The nanobody in these rounds covers a patch of strands and loops on a DUF3168 domain-containing protein. The strands offer a mix of hydrophobic, aromatic and charged side chains, and the neighboring loops are rich in aspartate.

Target sequence: MTGYAVDLQRRLFNALIDAGSAAKSVIDHPSSDVKDDQYPFIVIGEWQTIPNDVTGAHGSYEYVDVHIWSRAHGQSETKEIIAKIYGNLHDADFAVEGLSSCFSFIESTRVMSDPDGNTRHGVITVKFHCRKA

Starting nanobody: QVQLQESGGGLVQPGGSLRLSCAASGSLSRFTDVGWYRQAPGKQRELVAAILAGSVTKYADSVKGRFTISRDNAKNTVYLQMNSLKPEDTAVYYCTALLLSVEKYYWGQGTQVTVSS

Computed backbone of the complex, before any changes:
């Protein structure tokens, strides 16, 4: 676990609040019980850290899946939320306190339907390249 | 190959309890979402409970406070504890799990729960 993981997650949470204004909530806590009136909502999923140290500097690649659930008809609401997140996070300077650099990239996006047929599930895989000199 | 197998269903009186188990043939930790759906005769399949994105729970309003979903990755098993059962809970209960890397839901064959009035 990198020493900046909490700061990175907090910065991502704030970015999703700003970018995901069409979503009613962003959830980053375990064991939250989601209410039916919270759609559309965003969940920050699990993180994966791959160390990427070089001589004289610590670094990492940080991956996270950001999940979107929507009950609007069709995929347009989900795609609009994805597009706003994409516009803010793809190929972006993602300043985080305590890091000398952090850049964010969108690795992939996808939309599927939940088995009930009434809920769209969007997923955005975000990659961060973090350096701490 | 991923296989899911439910167990623990049966006949129970109203007010009773059952615990459903769903055994996964592979590592349960690979699945982003796990959950339970149910289908009564003549009705649409509906979500009962899920653990979403590895951490966030969702319950149908009709089961809140009575049902609890949990997972044990060491045993590769998803559970549904069902308390205060009502005749309206009578259905076939299906375990499901999402393998996000291939965008596919895997399903068990179902277990019957019957709550006799």

Residues are numbered sequentially along each chain, not by an antibody scheme. All structures and binding outcomes here are computational estimates, and none has been measured. Each round makes an edit to the working design, the best nanobody so far, and is judged against it.

## Round 1: position 58

What does K58I do in CDR2?

It comes out ahead in the prediction and joins the working design. The lysine lies against target V34 and Y39 and forms a salt bridge with D36, but it also sits near the positive R71. Isoleucine only grazes V34, Y39 and R71, while binder V56 gains contact with target F41. Relief from charge repulsion may outweigh the lost salt bridge.

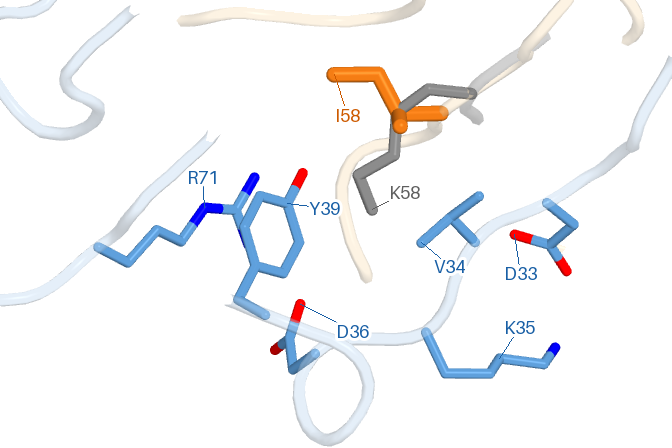
K58I near target V34, D36, Y39 and R71, with the old side chain gray, the new one orange and target residues blue. Each close-up shows one of several predicted models, with close polar atoms joined by dashes; the text counts only contacts that most of the models share.

## Round 2: position 52

How does L52I, also in CDR2, fare?

The edit is predicted to destabilize the complex greatly, so leucine stays. Leucine rests on target W69, and isoleucine touches both W69 and F41. Nearby, however, binder V56 loses target V34 and F41, and binder T57 trades a backbone hydrogen bond with target D33 for a bond to S32. Branching closer to the backbone may shift the loop.

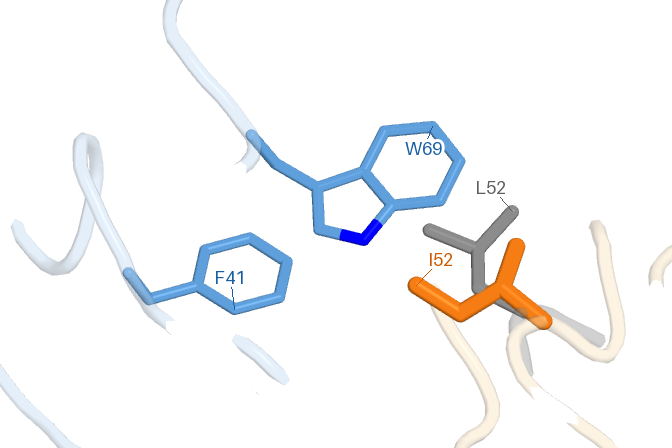
L52I beside target F41 and W69.

## Round 3: position 105

What follows from Y105M in CDR3?

By the model, this variant is far less likely to bind. The tyrosine hydrogen-bonds to target D114 and lies against P115. With methionine, the nanobody cannot be placed reliably, so its contacts are unknown. The missing ring and hydroxyl are plausible causes.

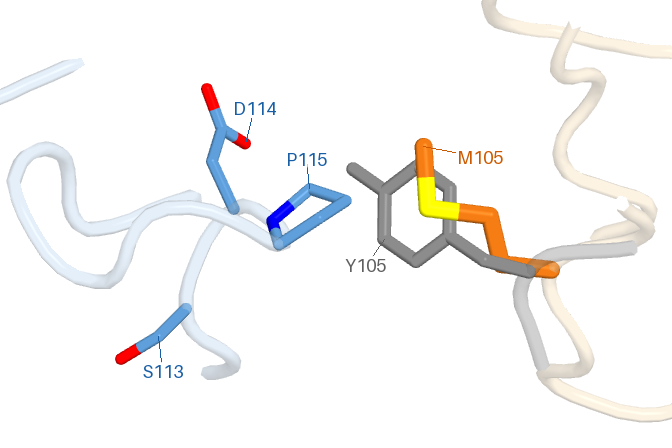
Y105M laid onto the earlier design's pose, near target S113, D114 and P115.

## Round 4: position 100

What happens with L100P in CDR3?

It falls far behind in the prediction. Leucine makes hydrophobic contact with target M112 and V123, whereas the proline variant has no dependable modelled position. Proline probably lacks the reach to cover that patch, and it may also constrain the loop.

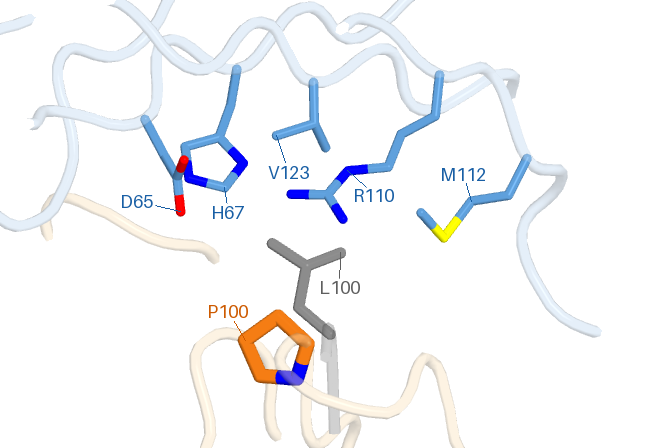
L100P laid onto the earlier design's pose, near target R110, M112 and V123.

## Round 5: position 33

How does the CDR1 edit D33E turn out?

Binding becomes much less likely, by the model. The binder's aspartate only brushes target W69 and H121, and the glutamate variant yields no trustworthy arrangement. Such light contacts do not explain the drop, though a longer acidic side chain might fit poorly near target D114.

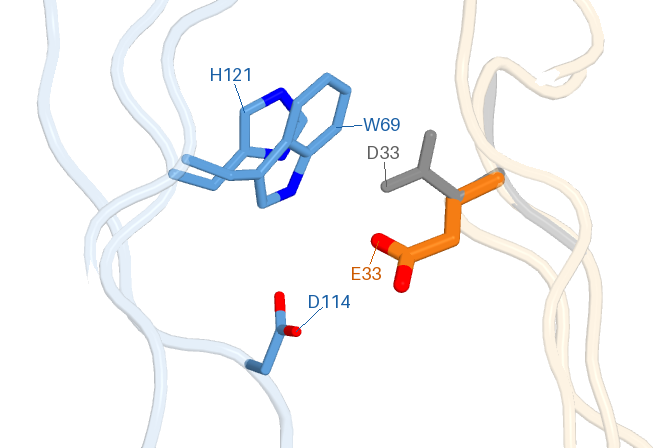
D33E laid onto the earlier design's pose, near target W69, D114 and H121.

## Round 6: position 100

What is the effect of L100Q?

The prediction puts it far behind the working design. Leucine's contacts with target M112 and V123 give way to an uncertain placement of the whole nanobody. Glutamine has the length to reach these residues, but its polar amide is probably a poor partner for them.

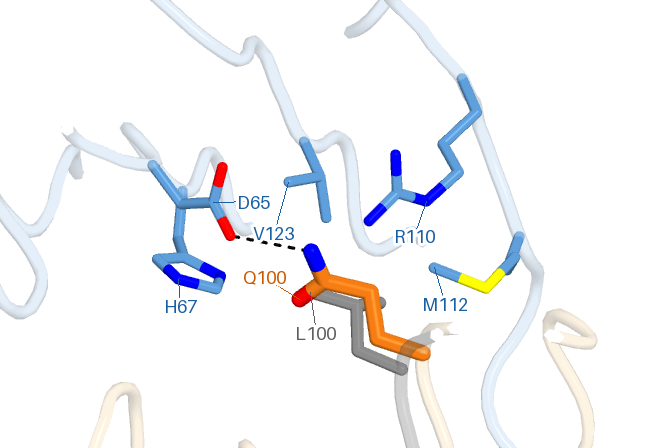
L100Q near target H67, M112 and V123.

## Round 7: position 33

Where does D33N leave the design?

It is predicted to stabilize the complex and is carried forward alongside K58I. Asparagine brushes target W69 and H121 just as aspartate does. Elsewhere, binder K64 gains contact with the target's own D33, and binder A53 loses target V43 and W69. These shifts give no clear explanation, but removing a negative charge near target D114 without adding length may help.

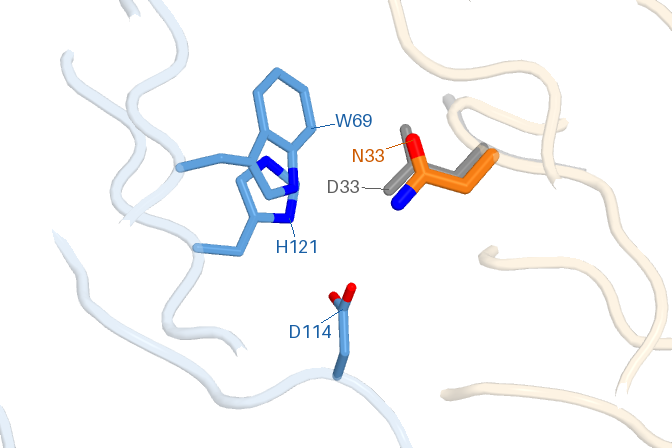
D33N near target W69, D114 and H121.

## Round 8: position 55

What does S55Y change in CDR2?

The nanobody is more likely to bind, by the model, and the edit enters the working design. Serine touches target P30 and shares a backbone hydrogen bond with S31. Tyrosine lies along target D28, H29, P30 and V43 and hydrogen-bonds to the backbone of I27 and I44. It appears to fill space that serine leaves empty, linking the target's loop and strand.

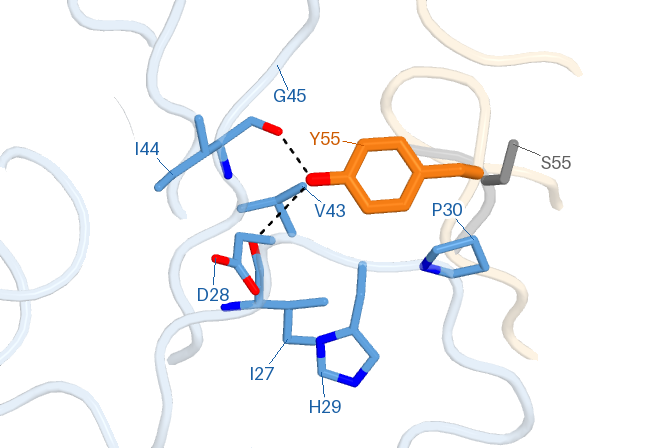
S55Y among target I27, D28, H29, P30, V43 and I44.

## Round 9: position 53

How does A53P in CDR2 compare?

It comes out behind in the prediction, and alanine stays. Alanine touches target V43 and H67, while proline keeps only H67. Binder L52 and L100 gain contacts, but binder Y55 loses target D28 and H29 and its hydrogen bond to I27. The rigid proline may pull that tyrosine out of position.

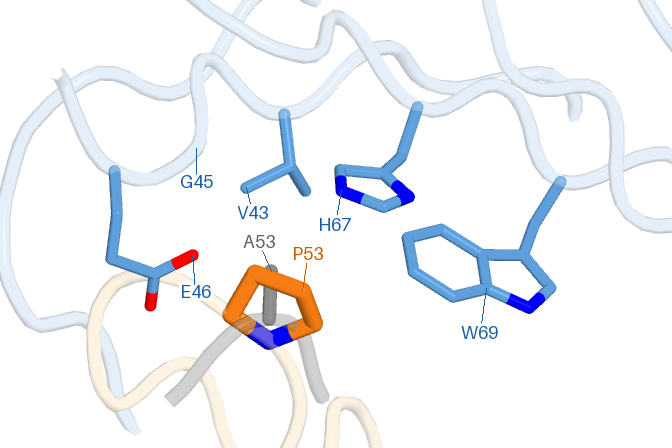
A53P near target V43, H67 and W69.

## Round 10: position 100

What comes of L100A?

The model rates binding as less likely. Alanine makes no lasting target contact where leucine covers M112 and V123. Binder L98 also loses target M112, and binder A53 loses H67. Together with the proline and glutamine results, this suggests that the position needs both reach and hydrophobicity.

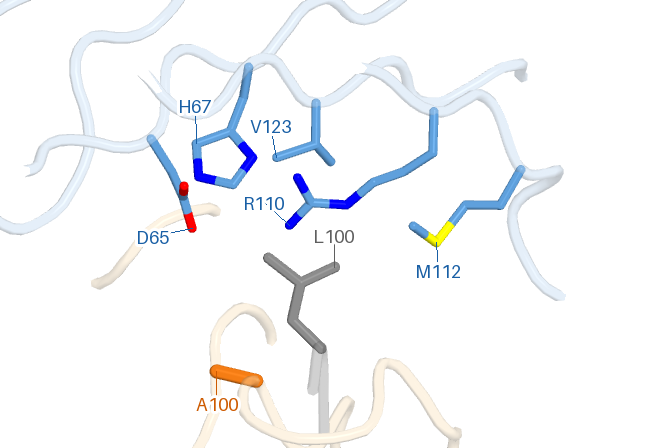
L100A near target H67, M112 and V123.

## Round 11: position 33

What does N33Q do to the working design?

It is predicted to destabilize the complex, so asparagine remains. Asparagine now lightly touches target W69, D114 and H121, whereas glutamine grazes only W69. The target's D33 also loses its backbone hydrogen bond with binder T57 and its salt bridge with binder K64. Both longer side chains tried here trail their shorter counterparts, which suggests limited room.

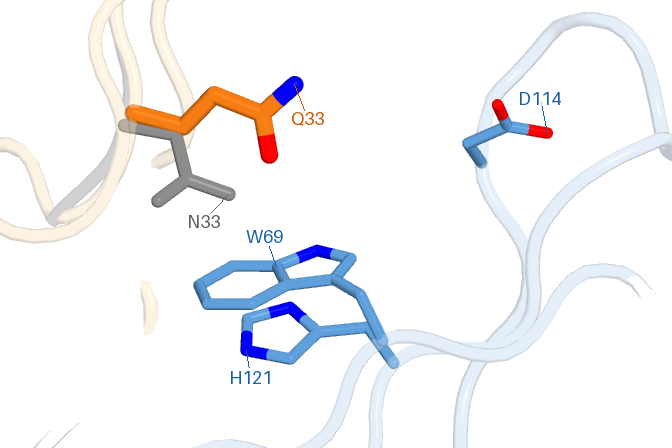
N33Q near target W69, D114 and H121.

## Round 12: position 55

How does the complex respond to Y55N?

The variant lands behind in the prediction, and tyrosine is kept. Asparagine behaves like the original serine, touching target P30 and bonding to S31 through the backbone. Contacts with target D28, H29 and V43 disappear, as do the hydrogen bonds to I27 and I44. A small polar residue seems unable to span this site.

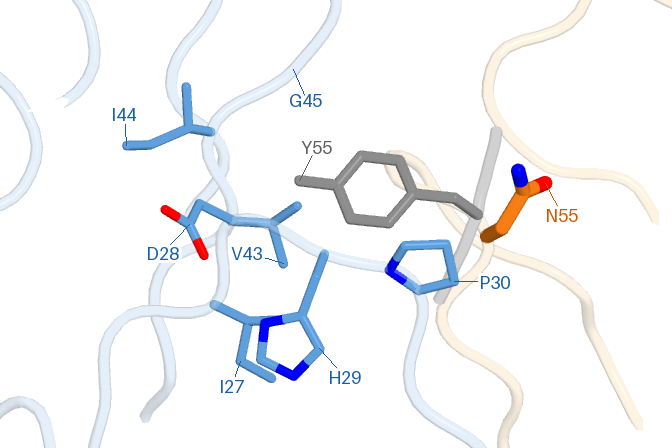
Y55N among target I27, H29, P30, V43 and I44.

## Round 13: position 103

What difference does E103Q make in CDR3?

It comes out about level in the prediction, and the working design keeps glutamate. Both side chains lie against target R110 and M112, but only glutamate forms a salt bridge with R110. That charge pair apparently adds little, perhaps because water competes for it.

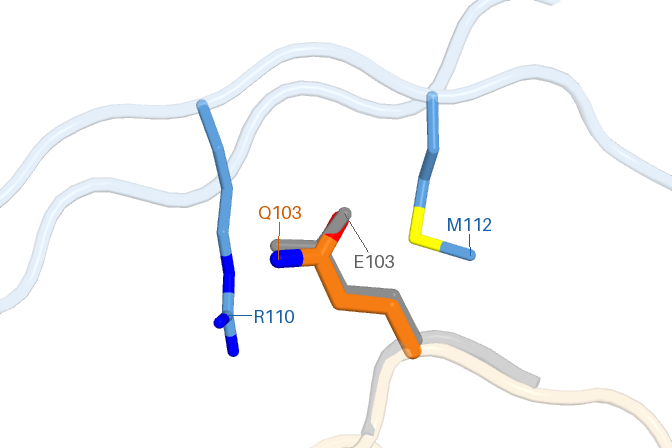
E103Q beside target R110 and M112.

## Round 14: position 52

How does L52P play out?

The complex is predicted to be far less stable. Proline still touches target W69, and binder N33 gains a hydrogen bond to target D114. However, binder A53 loses target H67, Y55 loses its bond to target I27, and E103 loses target M112. As with isoleucine, keeping the W69 contact is not enough, so leucine probably also supports the shape of CDR2.

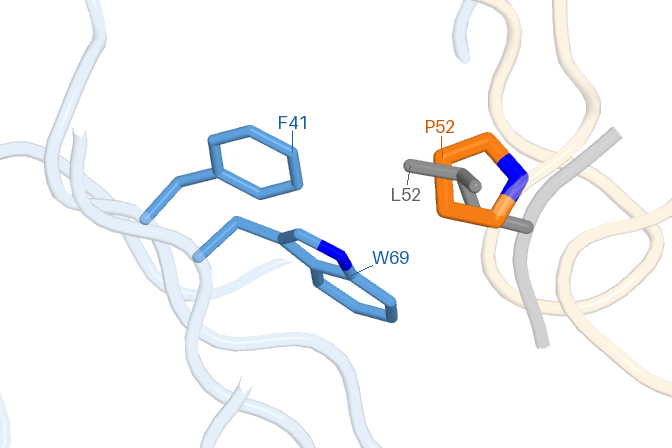
L52P beside target F41 and W69.

## Round 15: position 105

What results from Y105L?

It comes out far behind in the prediction. Leucine keeps the contact with target P115 but cannot make tyrosine's hydrogen bond to D114. Binder L98 also loses target M112, while L100 gains R110. Given the methionine result, hydrophobic bulk alone seems insufficient, although neither variant separates the value of the ring from that of the hydroxyl.

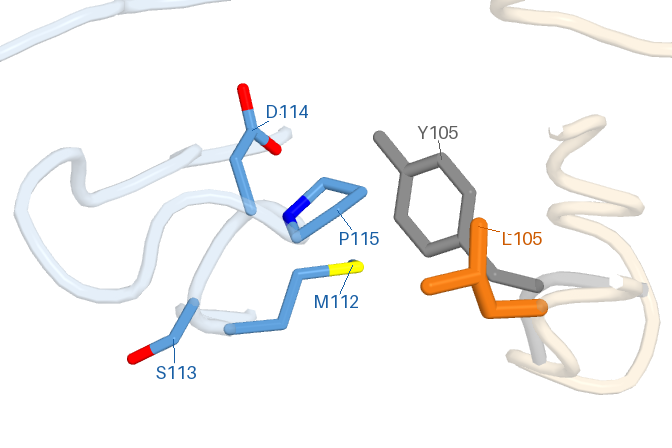
Y105L near target M112, D114 and P115.

## What this target favors

The best design overall carries K58I+D33N+S55Y. It comes out far ahead of the starting nanobody in the prediction, with a confidently modelled interface.

Final nanobody: QVQLQESGGGLVQPGGSLRLSCAASGSLSRFTNVGWYRQAPGKQRELVAAILAGYVTIYADSVKGRFTISRDNAKNTVYLQMNSLKPEDTAVYYCTALLLSVEKYYWGQGTQVTVSS

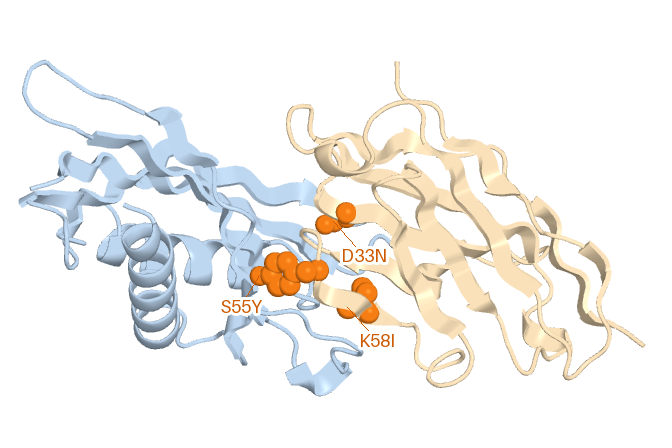
The whole final complex, with the target pale blue, the binder pale orange and the side chains that differ from the start shown as orange spheres.

The predictions favor an interface carried by CDR2 and CDR3. In CDR2, they favor leucine at 52 against target W69, alanine at 53 beside V43 and H67, and tyrosine at 55, reaching the backbone of target I27 and I44. At 58, uncharged isoleucine is preferred to lysine near target R71.

In CDR3, they favor leucine at 100 over target M112 and V123, and tyrosine at 105 against target D114 and P115. Position 103 accepts glutamate or glutamine. In CDR1, position 33 does best with the short, neutral asparagine. Framework Y37 and W107 also touch target P115, but their importance is untested.

The predictions argue against proline at 52, 53 or 100, isoleucine at 52, and longer side chains at 33. They also disfavor small or polar replacements at 100, small residues at 55, and nonaromatic hydrophobic ones at 105. Side-chain fit and loop shape appear to matter more here than the salt bridges tested at 58 and 103.